The target, a regulatory protein from Actinomycetes (possibly one domain of it): MALLAGVPDDVRRGFAAQVLGPVLDHDVRSGTGLAETLATFLDESGSWSRTAARLHLHVNTVRYRIGRVEELTGRDLGSFSDRVDLYLALRSR

The starting binder, a 120-residue nanobody: QVQLQESGGGSVQAGGSLRLSCVASGSTSSIHWMDWYRQAPGKQRELVAGISRSGRTDYGDFVKGRFTISRDNAKNTVYLQMDSLKPEDTAVYYCAALVDLYGGDVEQYWGHGTQVTVSS

In silico complex, binder last:
């Protein structure tokens, strides 16, 4: 992400906190892997089955976790612009 | 505990339409996904469509825009609008609910199914 390399650290971290903060806080409190599941889901182009295979999880666990990410962030993982924002937020941590 | 009741199945000629309904009762606040599955004789049960609590929808590849899932949260009801029906859509259609269990686990509850028959 060449554009992110030019963004000041405090701006990048503020963006990540605003977009992903609830997900990261949830992962700290519960020990679940929402952020890892989200990152894998984005890498697999939104594929439930490929995400589940990479994480060695049941598909229903992936569907549950992605649903929680959507609830916590207010984002729609079926939307390309929301996927872009979430990806940028992950890279801005 | 979640109980699911399907309705709206029946017989229709190819090219026709049907609307399935599924009403959830019990511990419905624990439901994260409501899904429609189908199973034809001799075949494995397959996902037709799902809708999450946040409103995200997903469809099986064979749907190809012919079916639409929607929900009415006030009535705890999920609908499957099925258009341009084909004989290969003949199956028992099951409503399923993916439920959050205490401790972060998930469980799936099933309705009894409703028959959809599409004649040529």
């Amino acid at each position: 992400m060449a554009l992110l390399a030019g963004v000041p650290d405090d701006v990048r971290r503020g963006f990540a906190a605003q977009v992903l903060g609830p997900v990261l806080d949830h992962d700290v409190r519960s020990g679940t892997g929402l952020a890892e599941t989200l990152a894998t889901f984005l890498d697999e182009s939104g594929s439930w089955s490929r995400t589940a295979a990479r994480l060695h999880l049941h598909v229903n666990t992936v569907r549950y976790r992605i649903g929680r990410v959507e609830e916590l962030t207010g984002r729609d993982l079926g939307s390309f612009s929301d996927r872009v924002d979430l990806y940028l937020a992950l890279r801005s941590r | 505990q979640v109980q699911l009741q399907e309705s709206g199945g029946g017989s229709v000629q190819a090219g026709g339409s049907l609307r399935l309904s599924c009403v959830a009762s019990g511990s419905t606040s624990s439901i994260h996904w409501m899904d429609w599955y189908r199973q034809a004789p001799g075949k494995q049960r397959e996902l037709v469509a799902g809708i999450s609590r946040s409103g995200r929808t997903d469809y099986g590849d064979f749907v190809k825009g012919r079916f639409t899932i929607s929900r009415d949260n006030a009535k705890n009801t999920v609908y499957l609008q099925m258009d341009s029906l084909k004989p290969e859509d003949t199956a028992v259609y099951y409503c399923a609910a993916l439920v959050d269990l205490y401790g972060g686990d998930v469980e799936q509850y099933w309705g009894h199914g409703t028959q959809v028959t599409v004649s040529s």

The site is mostly helical. The target offers aromatic Trp48 and Tyr64, polar Asn60, basic Arg63 and Arg68, and acidic Glu70 and Glu71 to the nanobody's three binding loops, CDR1 to CDR3. Numbering is sequential along each chain and follows no antibody scheme. All structures and binding outcomes here are computed, not measured.

Problem: Does D100E/Q108N make this binder stickier to the target?

Solution: Yes, it is predicted to be stickier. In CDR3, the longer Glu100 still lies against target Tyr64 and adds a hydrogen bond to it. The shorter Asn108 loses glutamine's hydrogen bond to target Asn60, so the gain plausibly outweighs that loss. Both mutations carry forward.

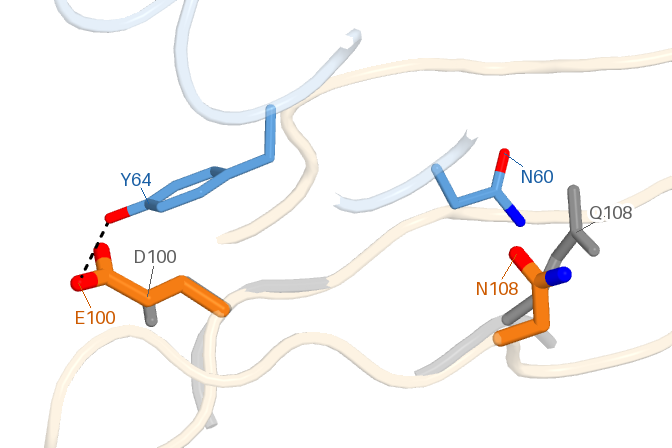
D100E/Q108N beside target Asn60 and Tyr64, with old side chains gray, new ones orange and target residues blue. These views use one predicted model apiece and draw its polar contacts as dashes; the discussion ignores those that don't recur across predictions.

Problem: Would you expect R53K/S54P to help this binder engage the target?

Solution: No, it should hinder engagement greatly. CDR2 loses the salt bridge from Arg53 to target Glu71 and the hydrogen bond from Ser54 to target Glu70. Lysine keeps the charge but only grazes Glu71, and proline has no hydroxyl to donate.

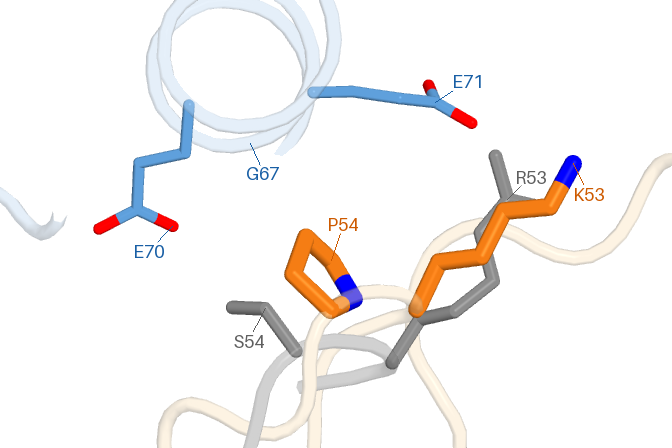
R53K/S54P beside target Gly67, Glu70 and Glu71.

Problem: How is binding affected by R56V/G104F?

Solution: Very negatively, in the prediction. Binder Arg56 had touched target Trp48 and Leu77, paired with Glu70 and hydrogen-bonded to the Leu77 backbone. Valine's side chain can make neither polar link, a possible cause, but the variant has no reliable placement to inspect.

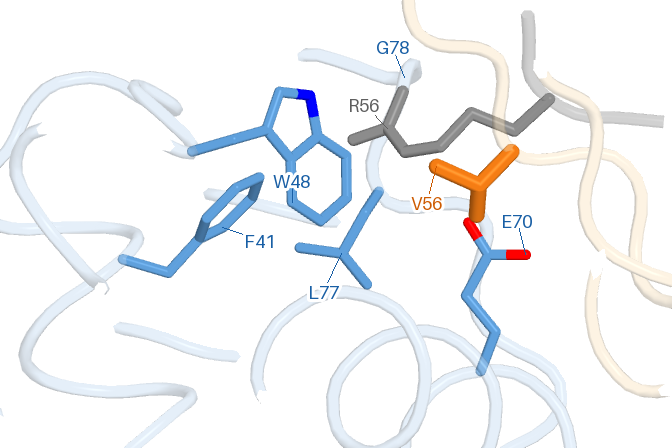
R56V beside target Trp48, Glu70 and Leu77.

Problem: Where does W33L/L98P/G104S/N108D stand relative to the best design so far?

Solution: Far behind in predicted binding, with no dependable model of the complex. Binder Trp33 had rested on target Trp48 and Arg63 and hydrogen-bonded to the latter's backbone, while binder Leu98 met target Asn60. Losing either could hurt, though four mutations share the suspicion.

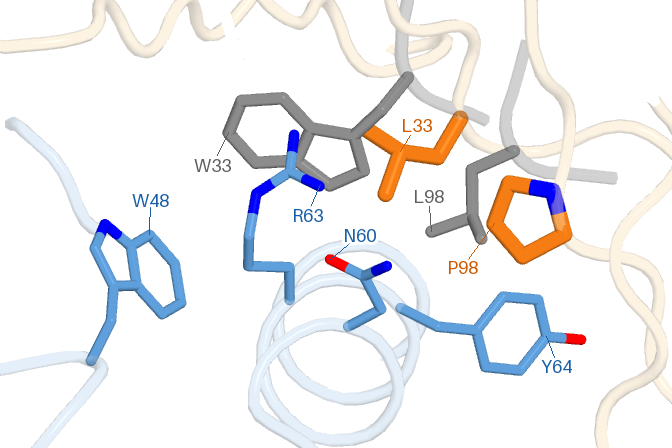
W33L/L98P beside target Trp48, Asn60, Arg63 and Tyr64.

Problem: Does D58W/E100I make the binder stickier?

Solution: No, it is computed to be far less sticky. The mutations remove the carboxylates that hydrogen-bonded to target Trp48 and Tyr64, respectively. Whether the new side chains offer anything in return is unclear, because the binding geometry is uncertain.

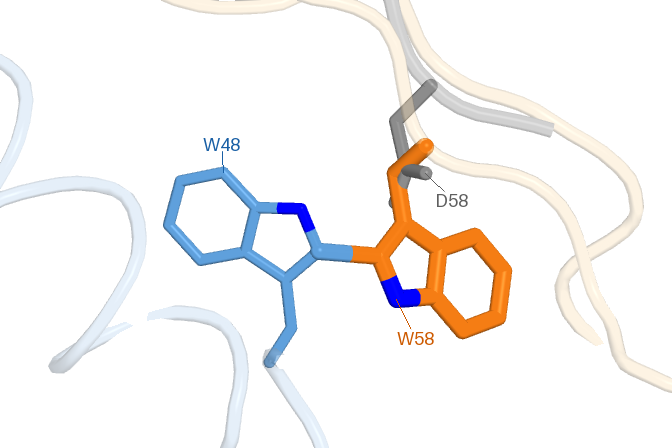
D58W beside target Trp48.

Problem: Would you expect R56F/D58V to help engagement?

Solution: No, it should hinder it. Binder Phe56 nestles among target Phe41, Trp48, Ile66, Glu70, Leu77 and Gly78, but gives up arginine's salt bridge and backbone hydrogen bond. Binder Val58 touches target Trp48 without aspartate's hydrogen bond. Broader packing apparently fails to repay these polar losses.

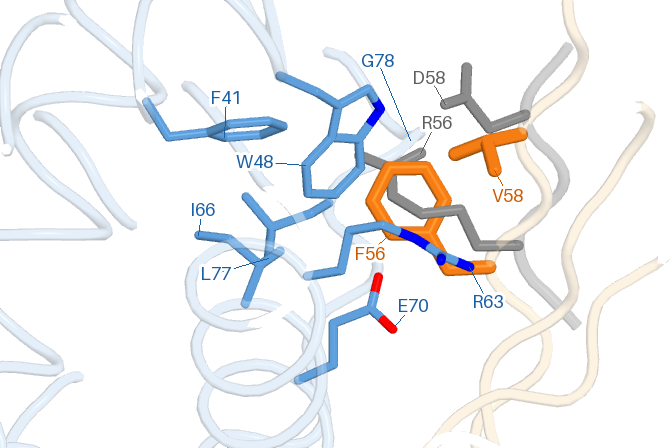
R56F/D58V beside target Phe41, Trp48, Ile66, Glu70 and Leu77.

Problem: How is binding affected by G50S/D58S?

Solution: The predicted effect is strongly negative. Binder Ser50 gains a hydrogen bond to target Arg63, which glycine only brushed, but binder Ser58 loses the one to target Trp48. Binder Arg56 also loses its Trp48 contact and Leu77 backbone bond while reaching target Gly78, suggesting that the disturbance spreads along CDR2.

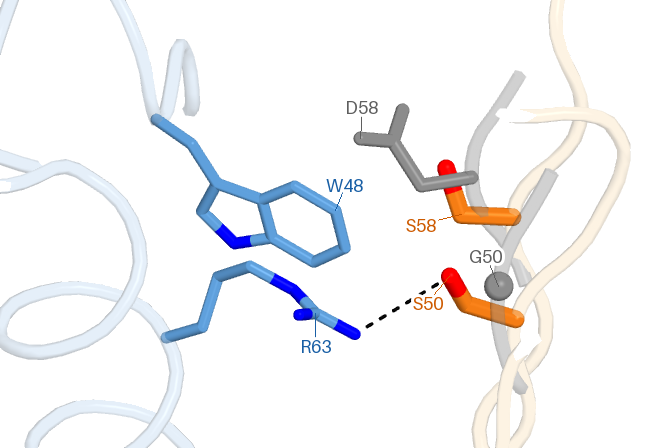
G50S/D58S beside target Trp48 and Arg63.

Problem: Where does S54P/L98F stand against the best design so far?

Solution: Far behind, as modelled, and without a trustworthy bound position. Proline removes the binder hydroxyl that bonded to target Glu70, and phenylalanine adds bulk where leucine met target Asn60. Either might be responsible.

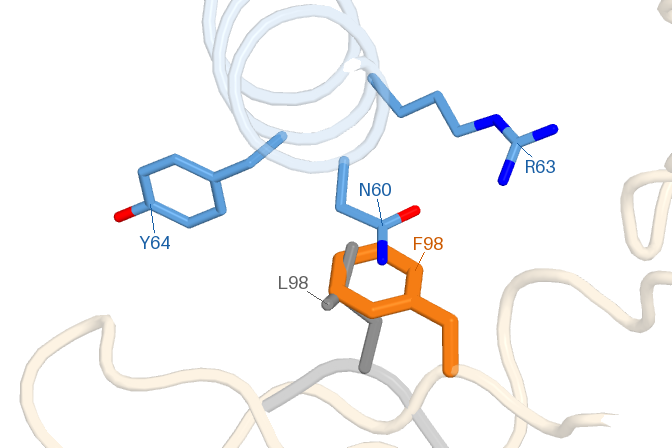
L98F beside target Asn60, Arg63 and Tyr64.

Problem: Does E100I/V106Y make the binder stickier?

Solution: No, much less sticky by prediction. Binder Glu100 and Val106 both lay against target Tyr64, with the valine also meeting Asn60. Dropping a hydrogen bond while adding a large ring may upset this cluster, although no reliable structure shows how.

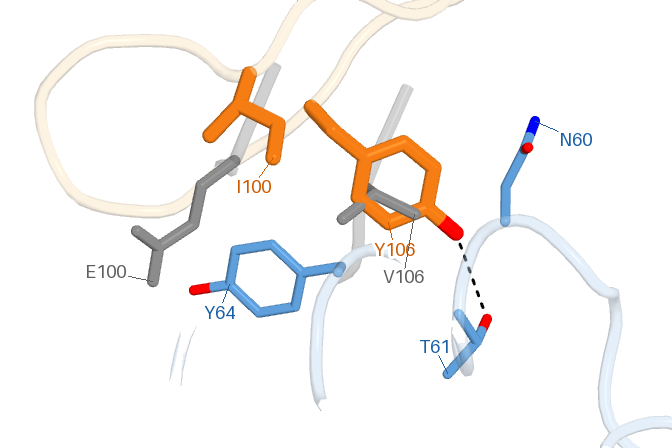
E100I/V106Y beside target Asn60, Thr61 and Tyr64.

Problem: Would you expect D35Y/S54Q/E100T/G104E to help engagement?

Solution: No, it should hinder it severely. The mutations replace the binder's polar partners for target Arg63, Glu70 and Tyr64 all at once, including the salt-bridging Asp35. The variant cannot be placed with confidence, so the cause remains open.

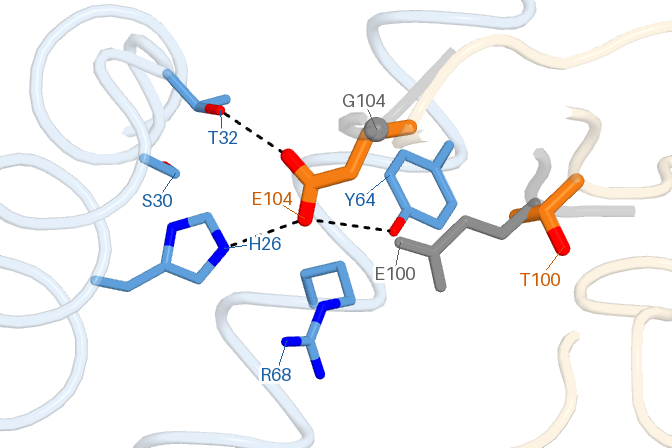
E100T/G104E beside target His26, Thr32, Tyr64 and Arg68.

Problem: How is binding affected by G50H/E100I?

Solution: Predicted binding falls sharply, and no convincing complex emerges. Histidine may crowd target Arg63 where glycine took little room, and isoleucine cannot hydrogen-bond to target Tyr64. E100I has now appeared in three much poorer designs, though never alone.

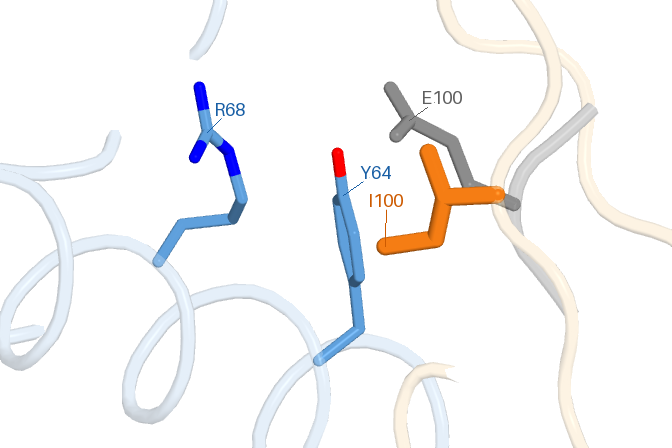
E100I beside target Tyr64 and Arg68, with the variant laid onto the earlier design's pose.

Problem: Where does H32I/D35E stand against the best design so far?

Solution: Far behind in the computation, with its placement unresolved. In CDR1, His32 had leaned on target Tyr64 and Asp35 had paired with target Arg63. Glutamate preserves the charge, so its extra length or the loss of histidine's flat ring may be the trouble.

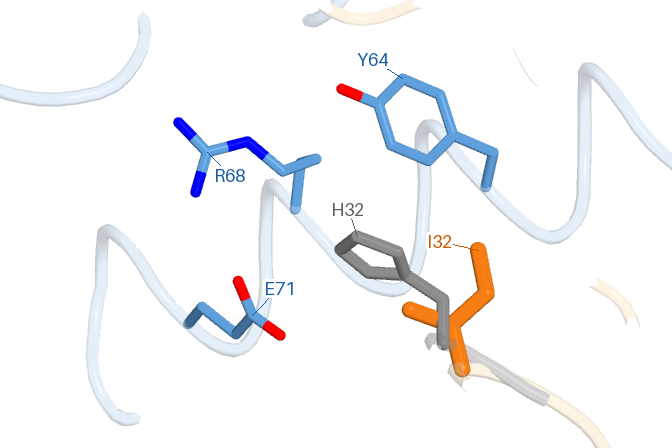
H32I beside target Tyr64, Arg68 and Glu71.

Problem: Does E100P/V106T make the binder stickier?

Solution: No, it is predicted to be less sticky. Both new residues still touch target Tyr64, but proline loses the hydrogen bond to it and threonine loses valine's contact with target Asn60. Added packing between binder Arg53 and target Glu71 seems not to compensate.

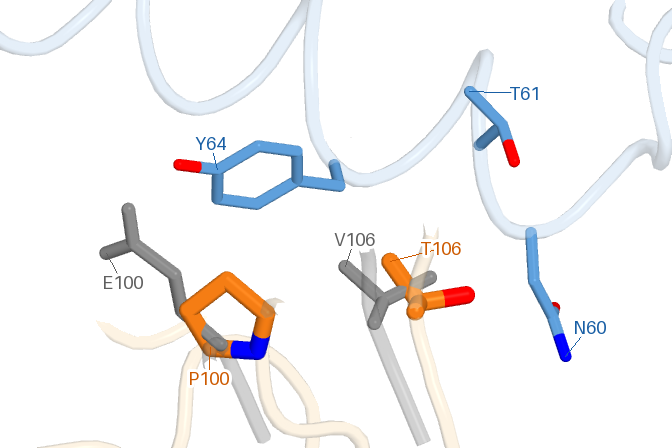
E100P/V106T beside target Asn60, Thr61 and Tyr64.

Problem: Would you expect H32F/D58F/L98I/N108Q to help engagement?

Solution: Yes, it should help. Where histidine met only target Tyr64, binder Phe32 also covers Gly67, Arg68 and Glu71, a stretch of helix that plausibly suits a flat ring because glycine leaves room. Binder Ile98 touches target Arg63 as well as Asn60, and binder Gln108 restores the hydrogen bond to Asn60.

In CDR2, Phe58 meets target Trp48 without a hydrogen bond, Ser54 loses its bond to target Glu70, and Arg56 trades its Trp48 contact and Leu77 backbone bond for contact with target Asp76. No single mutation can claim the gain, and all four carry forward.

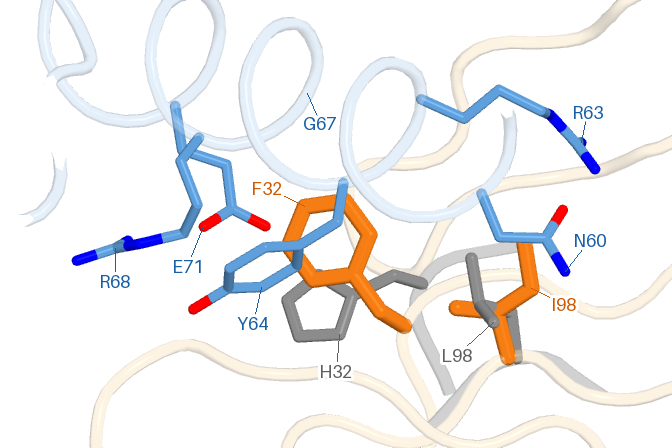
H32F/L98I beside target Asn60, Arg63, Tyr64, Gly67, Arg68 and Glu71.

Problem: How is binding affected by F32V/S54V?

Solution: Very negatively, as computed. Binder Val32 keeps target Tyr64 but loses Gly67, Arg68 and Glu71. Binder Val54 presses on Glu71, which serine only skimmed, yet this appears a poor substitute for the ring's coverage.

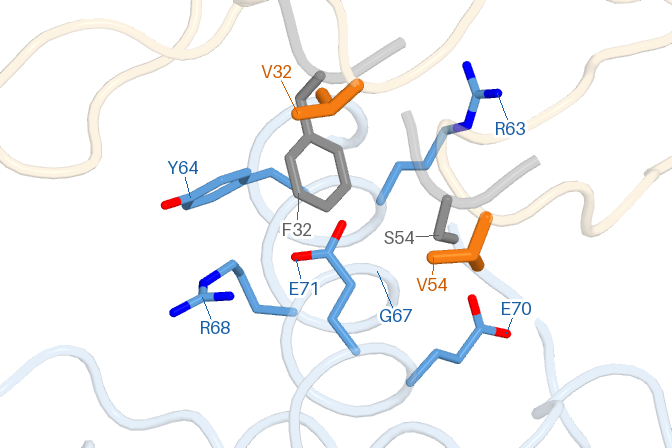
F32V/S54V beside target Tyr64, Gly67, Arg68 and Glu71.

Problem: Where does F32L/D35S stand against the best design so far?

Solution: Far behind in predicted binding. CDR1 gives up both its ring against the target helix and the charge that paired with target Arg63. Both losses could matter, but the modelled arrangement is too uncertain to interpret.

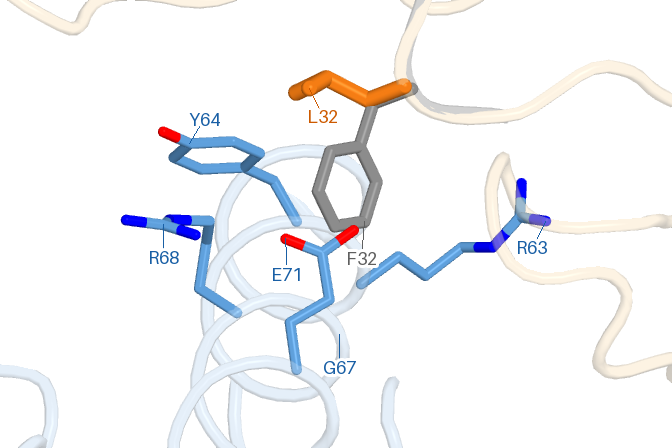
F32L beside target Tyr64, Gly67, Arg68 and Glu71, with the variant laid onto the earlier design's pose.

Problem: Does S52T/G104L make the binder stickier?

Solution: Yes, stickier by prediction. Binder Gly104 scarcely reached target Tyr64, whereas Leu104 settles among target His26, Thr32, Leu34, Tyr64 and Arg65, and its backbone hydrogen-bonds to Arg65. Neither serine nor threonine at binder position 52 makes steady contact. Burial of the leucine is therefore a plausible explanation, though it is not tested alone. Both mutations carry forward.

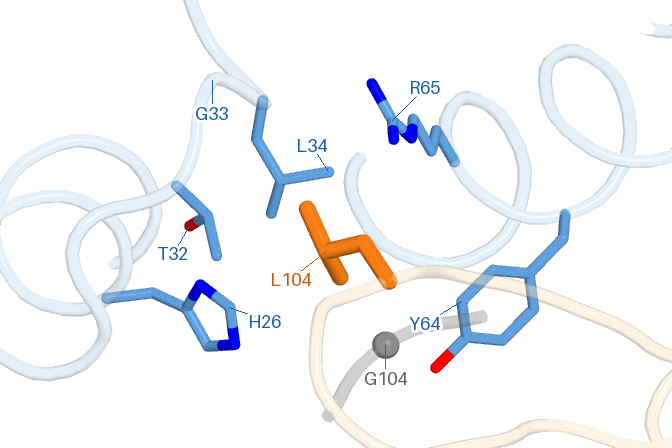
G104L beside target His26, Thr32, Leu34, Tyr64 and Arg65.

Problem: Would you expect D35Y/R56H/F58L/I98Q to help engagement?

Solution: No, it should hinder it greatly. Binder Tyr35 and His56 reduce the salt bridges with target Arg63, Glu70 and Asp76 to simple contact, while binder Leu58 still touches target Trp48. New hydrogen bonds link binder Tyr37 to target Arg63, and binder His56 and Gln98 to the backbones of target Arg75 and Asn60. These apparently cannot offset the missing charge pairs and the contacts lost by binder Phe32, Trp33 and Leu104.

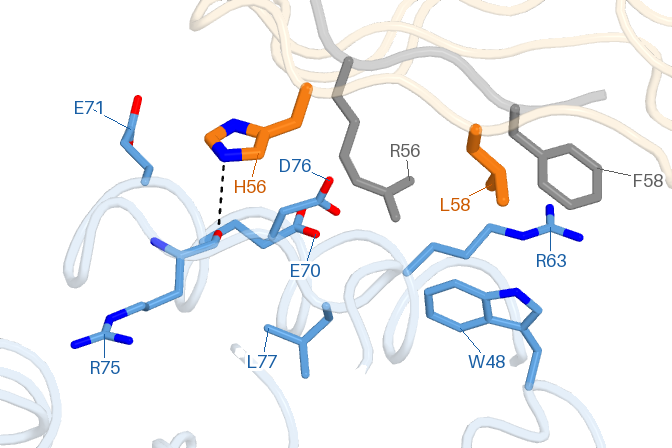
R56H/F58L beside target Trp48, Glu70, Arg75 and Asp76.

The best design overall carries H32F/S52T/D58F/L98I/D100E/G104L, with its original Gln108 restored. It is predicted to bind far better than the start, through a confidently modelled interface.

Its sequence: QVQLQESGGGSVQAGGSLRLSCVASGSTSSIFWMDWYRQAPGKQRELVAGITRSGRTFYGDFVKGRFTISRDNAKNTVYLQMDSLKPEDTAVYYCAAIVELYGLDVEQYWGHGTQVTVSS

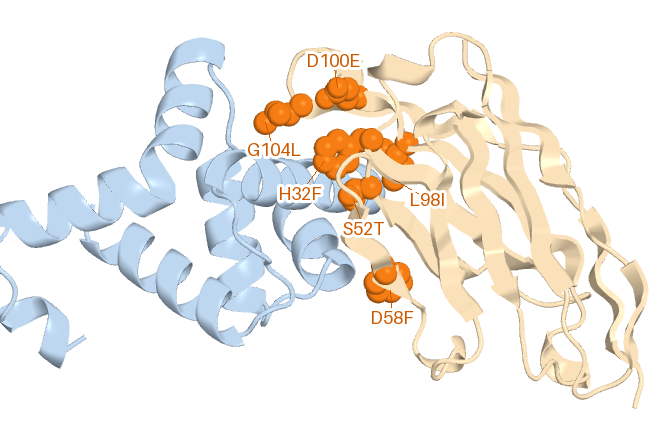
The final complex, with the target pale blue, the binder pale orange and side chains that differ from the start as orange spheres.

The predictions favor a binder that combines broad packing with well-placed charges. For packing, they favor phenylalanine at 32 along the target helix from Tyr64 to Glu71, Trp33 against target Trp48 and Arg63, and Phe58 beside that same tryptophan. In CDR3, they favor aliphatic side chains at 98 and 106 near target Asn60, and leucine at 104 reaching toward target His26 and Leu34.

For charge, they favor binder Asp35 opposite target Arg63, and binder Arg53 and Arg56 opposite target Glu71, Glu70 and Asp76. Binder Glu100 and Gln108 supply hydrogen bonds to target Tyr64 and Asn60.

They disfavor designs that trade those salt bridges for packing, put an aliphatic residue at binder position 32 or proline at 54, or give up the hydrogen bond at 100. Because the mutations always come in groups, each preference for a single position remains an inference.